User: I'm looking at a 91-residue minibinder against a DUF1858 domain-containing protein from a Bacteroidota bacterium.

Target: MTVISRNTSIEELVEKIPASVSYLMKEGIRCIACGEPIWGTLEEAARDKGFDDNTIDRFVRELNELASSPGEEKQEPSIRVKKLKDL

Starting design: SEEEEEELELKRKLNELYRRLFNYIKEILPGEKDKRKRIQLLWRAIMAIQNGENPEEFKKRFMEYFGFSEEQADKLIELIREAIEAEKLAQ

Predicted complex (target, then binder):
């Protein structure tokens, strides 16, 4: 199921998927000024950074996977987490 | 595989911390007119998290630009520090 499309505004995208901010930064979709997104739709922001249609399609697919998230998976084994204990 | 399960759990933890951070930002900037400001703040905070910045260095700017009290800024910084620690574990 798709939660967002290439025509989804950055505002709606972040509201639905806060982790999308981290994703967009890693893919190079960020403003010059600290802490400011590129406004507009996902497609507009990506094209501003020079990404092509194939890459924008990948962004949409991967962001929808993020929204459908591993939190939906119930086959998680019981966790004996060594790293979490350290926090 | 074990590595895939560990990576997935760390990703879930980070996504959850980002959601908690945004929820707090919405609590302290709740206005309809502040929608873009909430996103700007989240963006700046996540940048700091990914870069491992010391959030105390921008506390004053948070208070001045967004109008936060010192208490609000301190709580925000605490959440950012939690996320920074979680990001370190993912590496």
């Amino acid at each position: 199921m798709t939660v967002i499309s290439r025509n989804t505004s950055i505002e709606e995208l972040v509201e639905k998927i806060p982790a999308s901010v981290s994703y967009l930064m890693k893919e190079g979709i960020r403003c010059i000024a600290c802490g400011e997104p590129i406004w507009g739709t996902l497609e507009e922001a990506a094209r501003d950074k020079g990404f092509d249609d194939n890459t924008i399609d990948r962004f949409v697919r991967e962001l929808n996977e993020l929204a459908s998230s591993p939190g939906e998976e119930k086959q998680e084994p019981s966790i004996r987490v060594k790293k979490l204990k350290d926090l | 595989s074990e590595e895939e399960e560990e990576e997935l759990e760390l990703k879930r933890k980070l996504n959850e911390l980002y959601r908690r951070l945004f929820n707090y930002i919405k609590e302290i900037l709740p206005g309809e007119k502040d929608k873009r400001k909430r996103i700007q703040l989240l963006w700046r905070a996540i940048m700091a998290i990914q870069n491992g910045e010391n959030p105390e260095e921008f506390k004053k700017r948070f208070m001045e630009y967004f109008g936060f009290s010192e208490e609000q800024a301190d709580k925000l910084i605490e959440l950012i520090r939690e996320a920074i620690e979680a990001e370190k574990l993912a590496q």

How does it sit?

Reply: All structures and outcomes here are model predictions, untested by experiment. Binder helix 2 lays I39, L42, W43, I46 and M47 across a largely hydrophobic patch that includes target V14, P18, V21, L24, M25 and W39. Binder R36 forms a salt bridge with target E11, and binder Q50 hydrogen-bonds to target S22. From binder helix 1, N15, Y18 and F22 cover target E15, P18, A19 and S22.

User: I only have budget for designs that improve binding. Does R12A+F22M+R44K qualify?

Reply: It qualifies; predicted binding goes up. Binder R12 only grazes target G71, whereas A12 rests against P70. The flexible M22 keeps the phenylalanine's contacts with target E15 and P18 and adds V14. K44 pairs with target E36, where R44 has no steady partner. The pose also shifts, bringing binder Y18 onto target P18 and binder R38 into a salt bridge with target E15. No single mutation can take the credit, and all three carry forward as the incumbent.

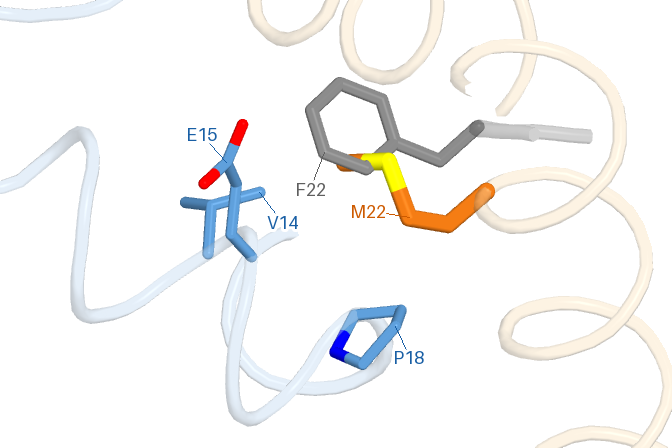
F22M beside target V14, E15 and P18, with the old side chain gray, the new one orange and target residues blue. In every panel, a dashed line is a polar contact in that particular model; the description keeps to bonds found in a majority of the models.

User: Tell me if I39V compromises binding.

Reply: It doesn't; it strengthens predicted binding and joins the incumbent. Valine touches target E11, V14 and W39 just as isoleucine does, so the contacts don't explain the gain. Perhaps the same beta-branched shape, one carbon smaller, fits more comfortably.

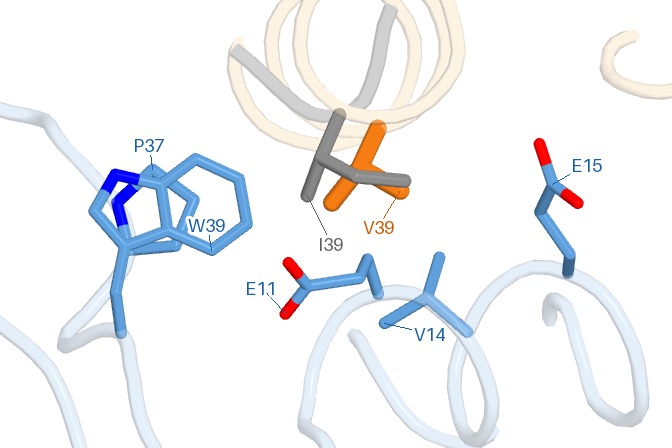
I39V among target E11, V14, E15, P37 and W39.

User: Quick sanity check on N23Q+R38L+L79N: gain, loss, or wash?

Reply: A large predicted loss, with no reliable placement on the target. Leucine cannot keep binder R38's salt bridge to target E15. Binder N23 and L79 have no steady target contact, though a polar residue at 79 might destabilize helix 4. The incumbent stays.

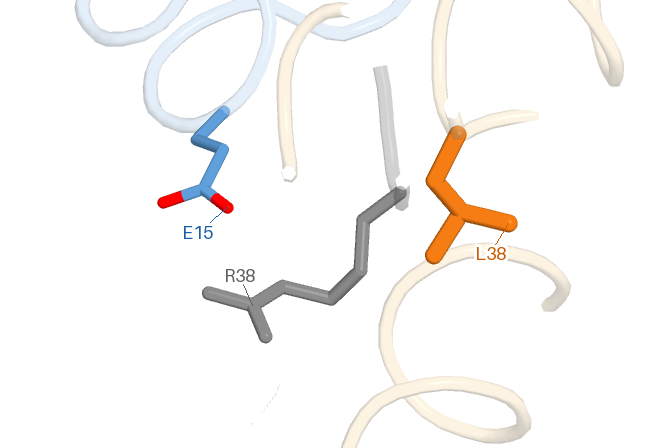
R38L near target E15, with the variant overlaid on the earlier pose.

User: Would L14R+N15D+R19Q be considered an affinity-maturing change?

Reply: No, it sharply erodes predicted affinity and is dropped. In the incumbent, binder R19 hydrogen-bonds to the backbone of target K16 and E72, pairs with E72's charge and lies against P18. The shorter, neutral Q19 merely brushes that proline. Binder D15 trades contact with target A19 and G71 for a graze of P70, and binder R14 just reaches target Q75. The pose shifts, and binder K44 loses its salt bridge. Losing R19 is a plausible cause, but it isn't isolated.

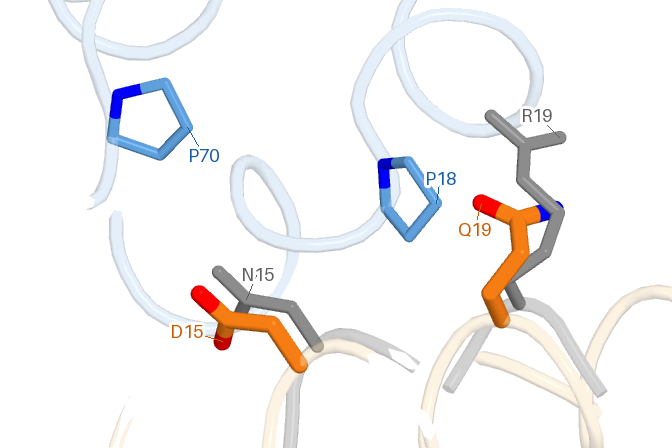
R19Q and N15D near target P18 and P70, with the old binder overlaid on the new pose.

User: Does R20Q+K26E+R36I earn a place in my budget?

Reply: It doesn't; predicted binding falls steeply, and no dependable pose emerges. Binder R36 lies against target W39 and pairs with E11, and isoleucine lacks both its reach and its charge. Binder K26 only skims target E15, but a glutamate there could repel it. Binder R20 has no steady contact to lose.

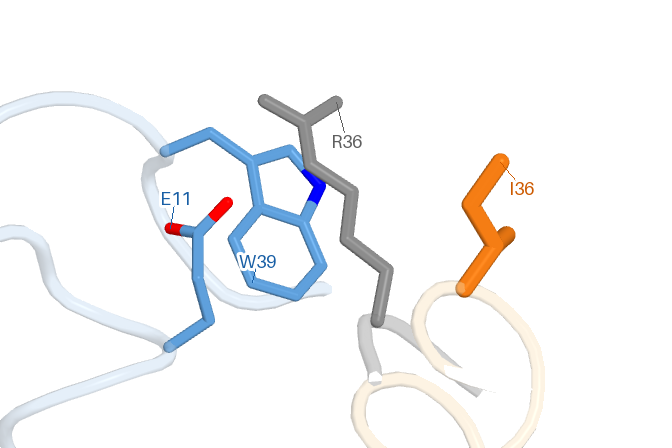
R36I near target E11 and W39, with the variant overlaid on the earlier pose.

User: Does N23Y+L42F+L79P compromise binding?

Reply: Yes, predicted binding is badly compromised, so the incumbent holds. The contacts don't show why: binder F42 keeps leucine's partners, target P18 and V21, and adds V14, while binder positions 23 and 79 stay off the target. Proline may disrupt helix 4, or the larger ring may crowd the interface.

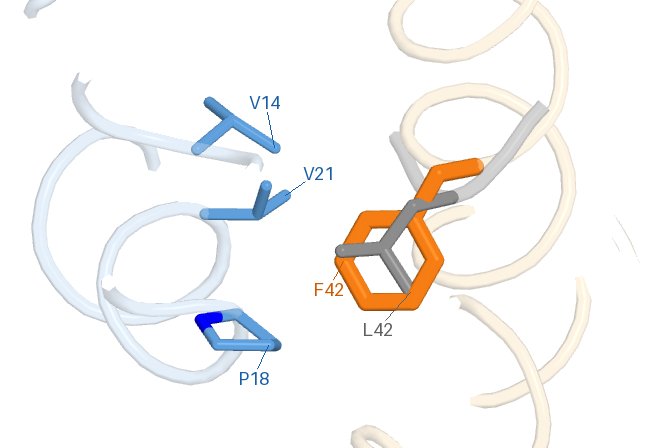
L42F against target V14, P18 and V21.

User: Y24R+R38Y+Q50L: gain, loss, or wash?

Reply: A heavy predicted loss, leaving the binder's placement uncertain and the incumbent unchanged. Tyrosine lacks the charge that binder R38 offers target E15, and leucine cannot make binder Q50's hydrogen bond to target S22. Binder Y24 has no steady target partner. Either polar loss could contribute.

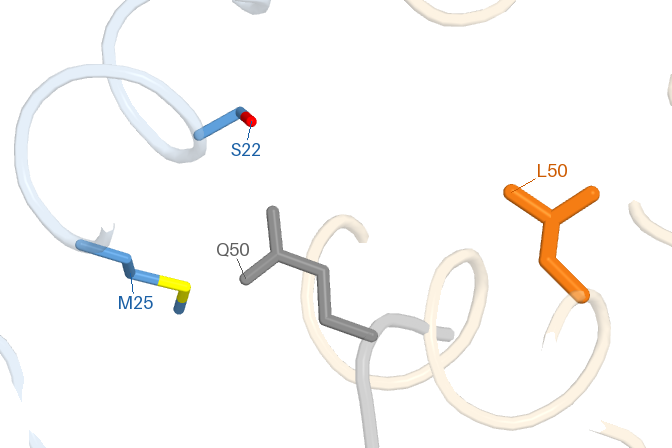
Q50L near target S22 and M25, with the variant overlaid on the earlier pose.

User: Would E27R count as affinity-maturing?

Reply: No, predicted affinity stays about flat. Neither side chain at this helix 1 position steadily engages the target, which may be why reversing the charge matters so little. A backbone hydrogen bond appears between binder E16 and target G71 without clear benefit, and the mutation isn't kept.

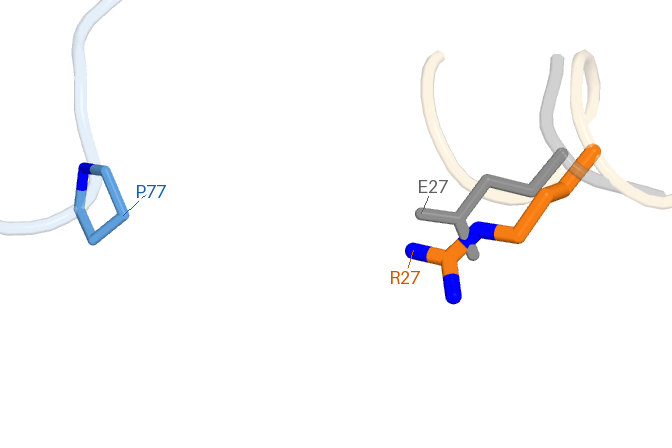
E27R with target P77.

User: Does R19W+R36V+M47Y qualify for the budget?

Reply: It doesn't; computed binding goes far down. Binder W19 lies against target K16 and P18 but gives up arginine's hydrogen bonds and its salt bridge to target E72. Binder V36 loses target E11 and hardly reaches W39, while binder Y47 keeps target M25 but loses G35. The links from binder Q40 and K44 to target E36 also vanish. Extra packing by binder Y18, L42 and Q50 apparently cannot offset these losses.

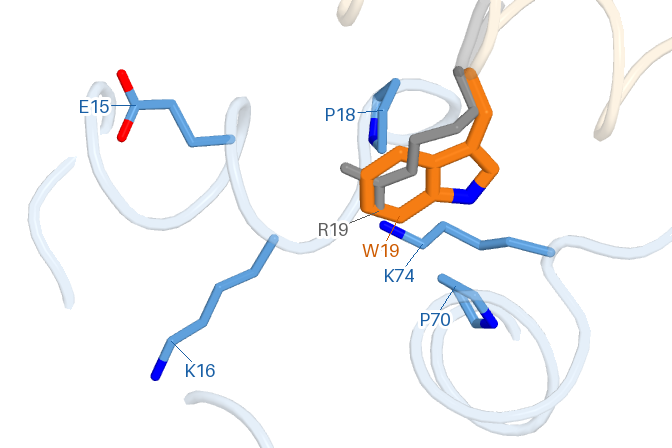
R19W among target E15, K16, P18, P70 and K74, with the old binder overlaid on the new pose.

User: Tell me if E16M+R19M+W43Y compromises binding.

Reply: Yes, severely in the prediction, which finds no trustworthy pose. The incumbent remains. Its W43 spans target V21, L24, M25, R30, E36 and P37, a surface tyrosine may be too small to cover. Methionine also cannot reproduce binder R19's polar bonds, while binder E16 has only a glancing contact with target G71. The effects can't be separated here.

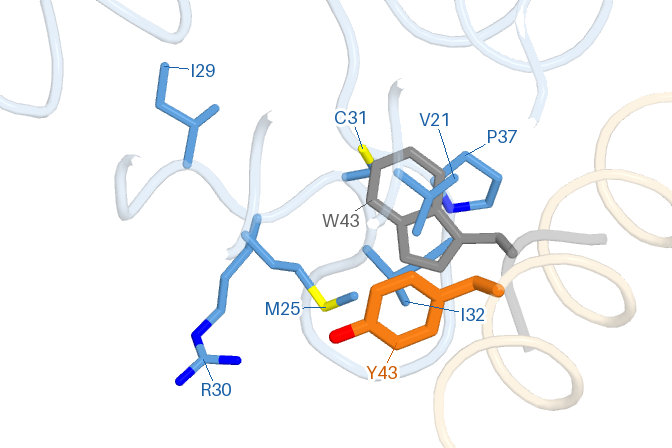
W43Y among target V21, M25, I29, R30, C31, I32 and P37.

User: Quick check on W43F alone: gain, loss, or wash?

Reply: A large predicted loss, again without a credible pose, so tryptophan stays. This design isolates binder position 43 and suggests that aromatic character isn't enough. Tryptophan's broad double ring is probably needed to bridge the target helix around V21 and the loop around P37.

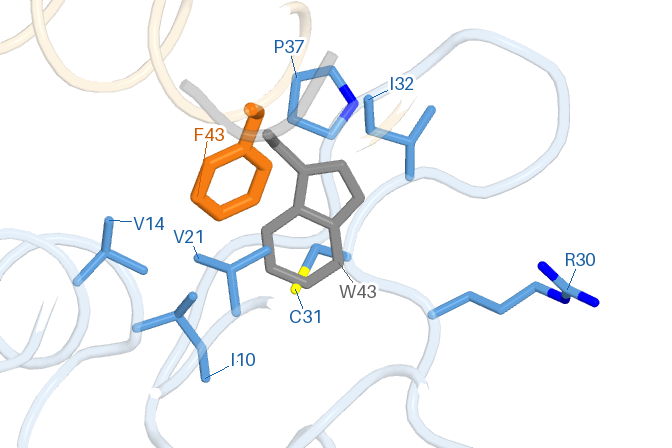
W43F among target I10, V14, V21, R30, C31, I32 and P37.

User: Is E16P an affinity-maturing change?

Reply: No, it greatly erodes predicted affinity, leaves the pose unresolved and is discarded. Binder E16 only brushes target G71, so the backbone is the likelier problem. Proline lacks the amide hydrogen a helix needs and could distort helix 1 near binder N15 and R19.

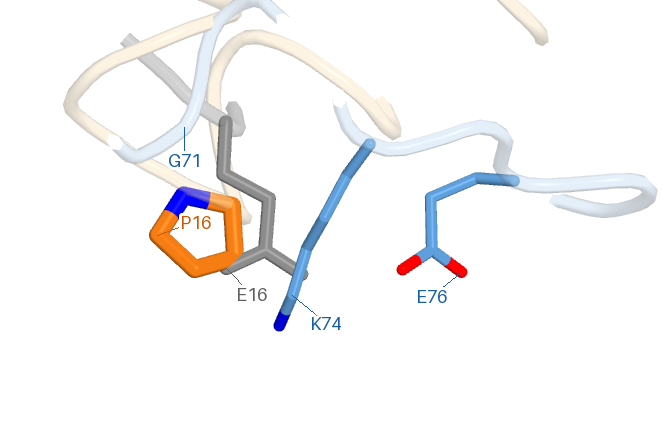
E16P near target G71, K74 and E76, with the variant overlaid on the earlier pose.

User: Is V39L worth my budget?

Reply: It isn't; predicted binding drops sharply. Binder V39 nestles against target E11, V14 and W39, but leucine retains only E11, in a different pose. Leucine and the original isoleucine are the same size, so branching probably matters as well as bulk.

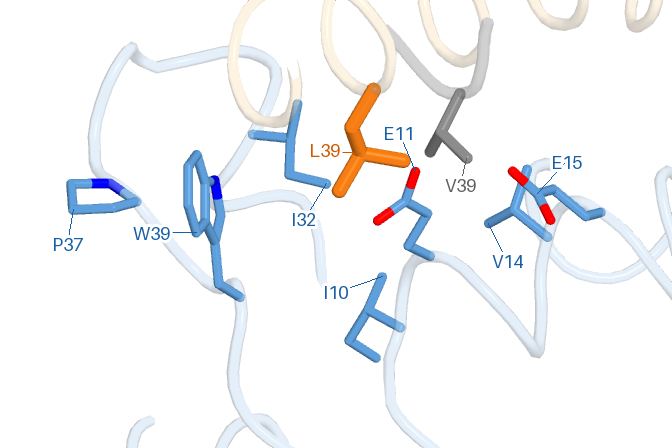
V39L among target I10, E11, V14, E15, I32, P37 and W39.

User: Does N15H compromise binding?

Reply: No, predicted binding is essentially intact. Histidine keeps asparagine's contact with target A19 but loses G71, and binder Q50's hydrogen bond to target S22 disappears. Those two contacts seem dispensable here, but with no gain the incumbent keeps N15.

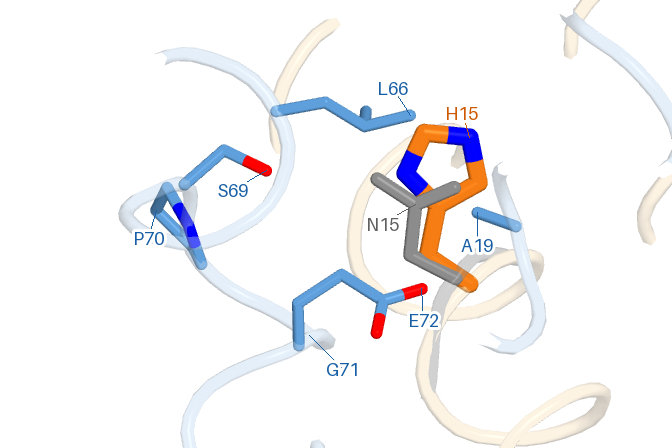
N15H near target A19, L66, S69, P70, G71 and E72.

User: Sanity check on E4M+L14R+F66Y: gain, loss, or wash?

Reply: A predicted gain, and this design becomes the incumbent. The contacts offer little explanation. None of the replaced residues steadily touches the target, nor do binder M4 in helix 1 and Y66 in helix 3, and R14 only grazes target S22. An effect on the binder's own fold is possible. L14R also appears in the much weaker L14R+N15D+R19Q, which points toward its companions as the trouble there.

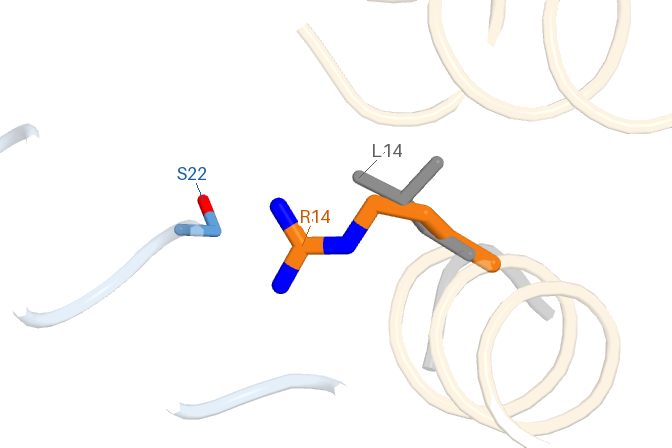
L14R beside target S22.

User: Would Y18Q+K35N+Q40R mature affinity?

Reply: No, modelled affinity erodes badly, with no convincing pose, and the incumbent stands. Y18Q removes the ring resting on target A19, and K35N removes a positive charge beside target E11 and E15. Binder Q40 hydrogen-bonds to target E36 and leans on W39, where arginine may be too long. Any of these could contribute.

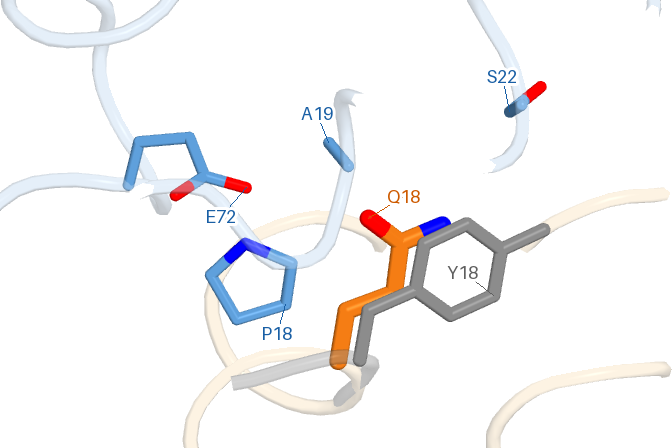
Y18Q near target P18, A19, S22 and E72, with the variant overlaid on the earlier pose.

User: On the same budget rule, does A12V+V39L+Q40P qualify?

Reply: It doesn't; predicted binding goes far down. Binder V12 loses target P70, binder P40 loses target E36 and W39, and binder L39 leaves valine's site for target I10 and I38. The pose shifts, costing binder N15 and R19 contacts too. V39L is already harmful alone, and proline may additionally bend helix 2.

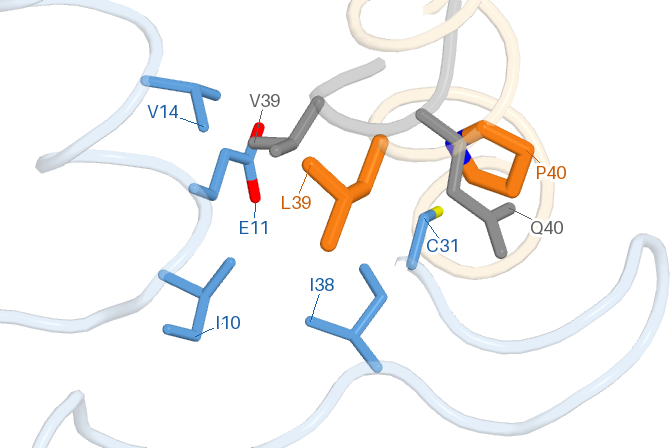
V39L and Q40P near target I10, E11, V14, C31 and I38, with the old binder overlaid on the new pose.

User: Which design is best overall?

Reply: The incumbent carrying E4M+R12A+L14R+F22M+I39V+R44K+F66Y. It is predicted to bind far better than the start, with a confidently modelled interface.

Final design: SEEMEEELELKAKRNELYRRLMNYIKEILPGEKDKRKRVQLLWKAIMAIQNGENPEEFKKRFMEYYGFSEEQADKLIELIREAIEAEKLAQ

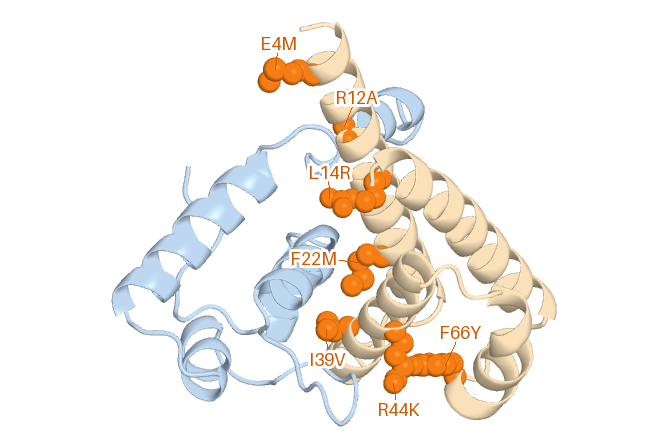
The final complex, with the target pale blue, the binder pale orange and side chains that differ from the start as orange spheres.

User: What does this target want from a binder?

Reply: The predictions favor a closely fitted hydrophobic face on binder helix 2. The clearest evidence is for tryptophan at 43, spanning target V21, M25 and P37, and a small, beta-branched valine at 39, against target V14 and W39. Binder L42, I46 and M47 complete that face, supported by A12, Y18 and M22 on helix 1.

Around it, they favor positive side chains facing the target's glutamates: binder R19 with target E72, R36 with E11, R38 with E15, and K44 with E36, which also takes a hydrogen bond from binder Q40. That evidence is less direct, since these positions change only alongside others.

Binder positions 15 and 27 tolerate the substitutions tried. The predictions argue against smaller rings at 43, leucine at 39, prolines within the helices and removal of the interface arginines.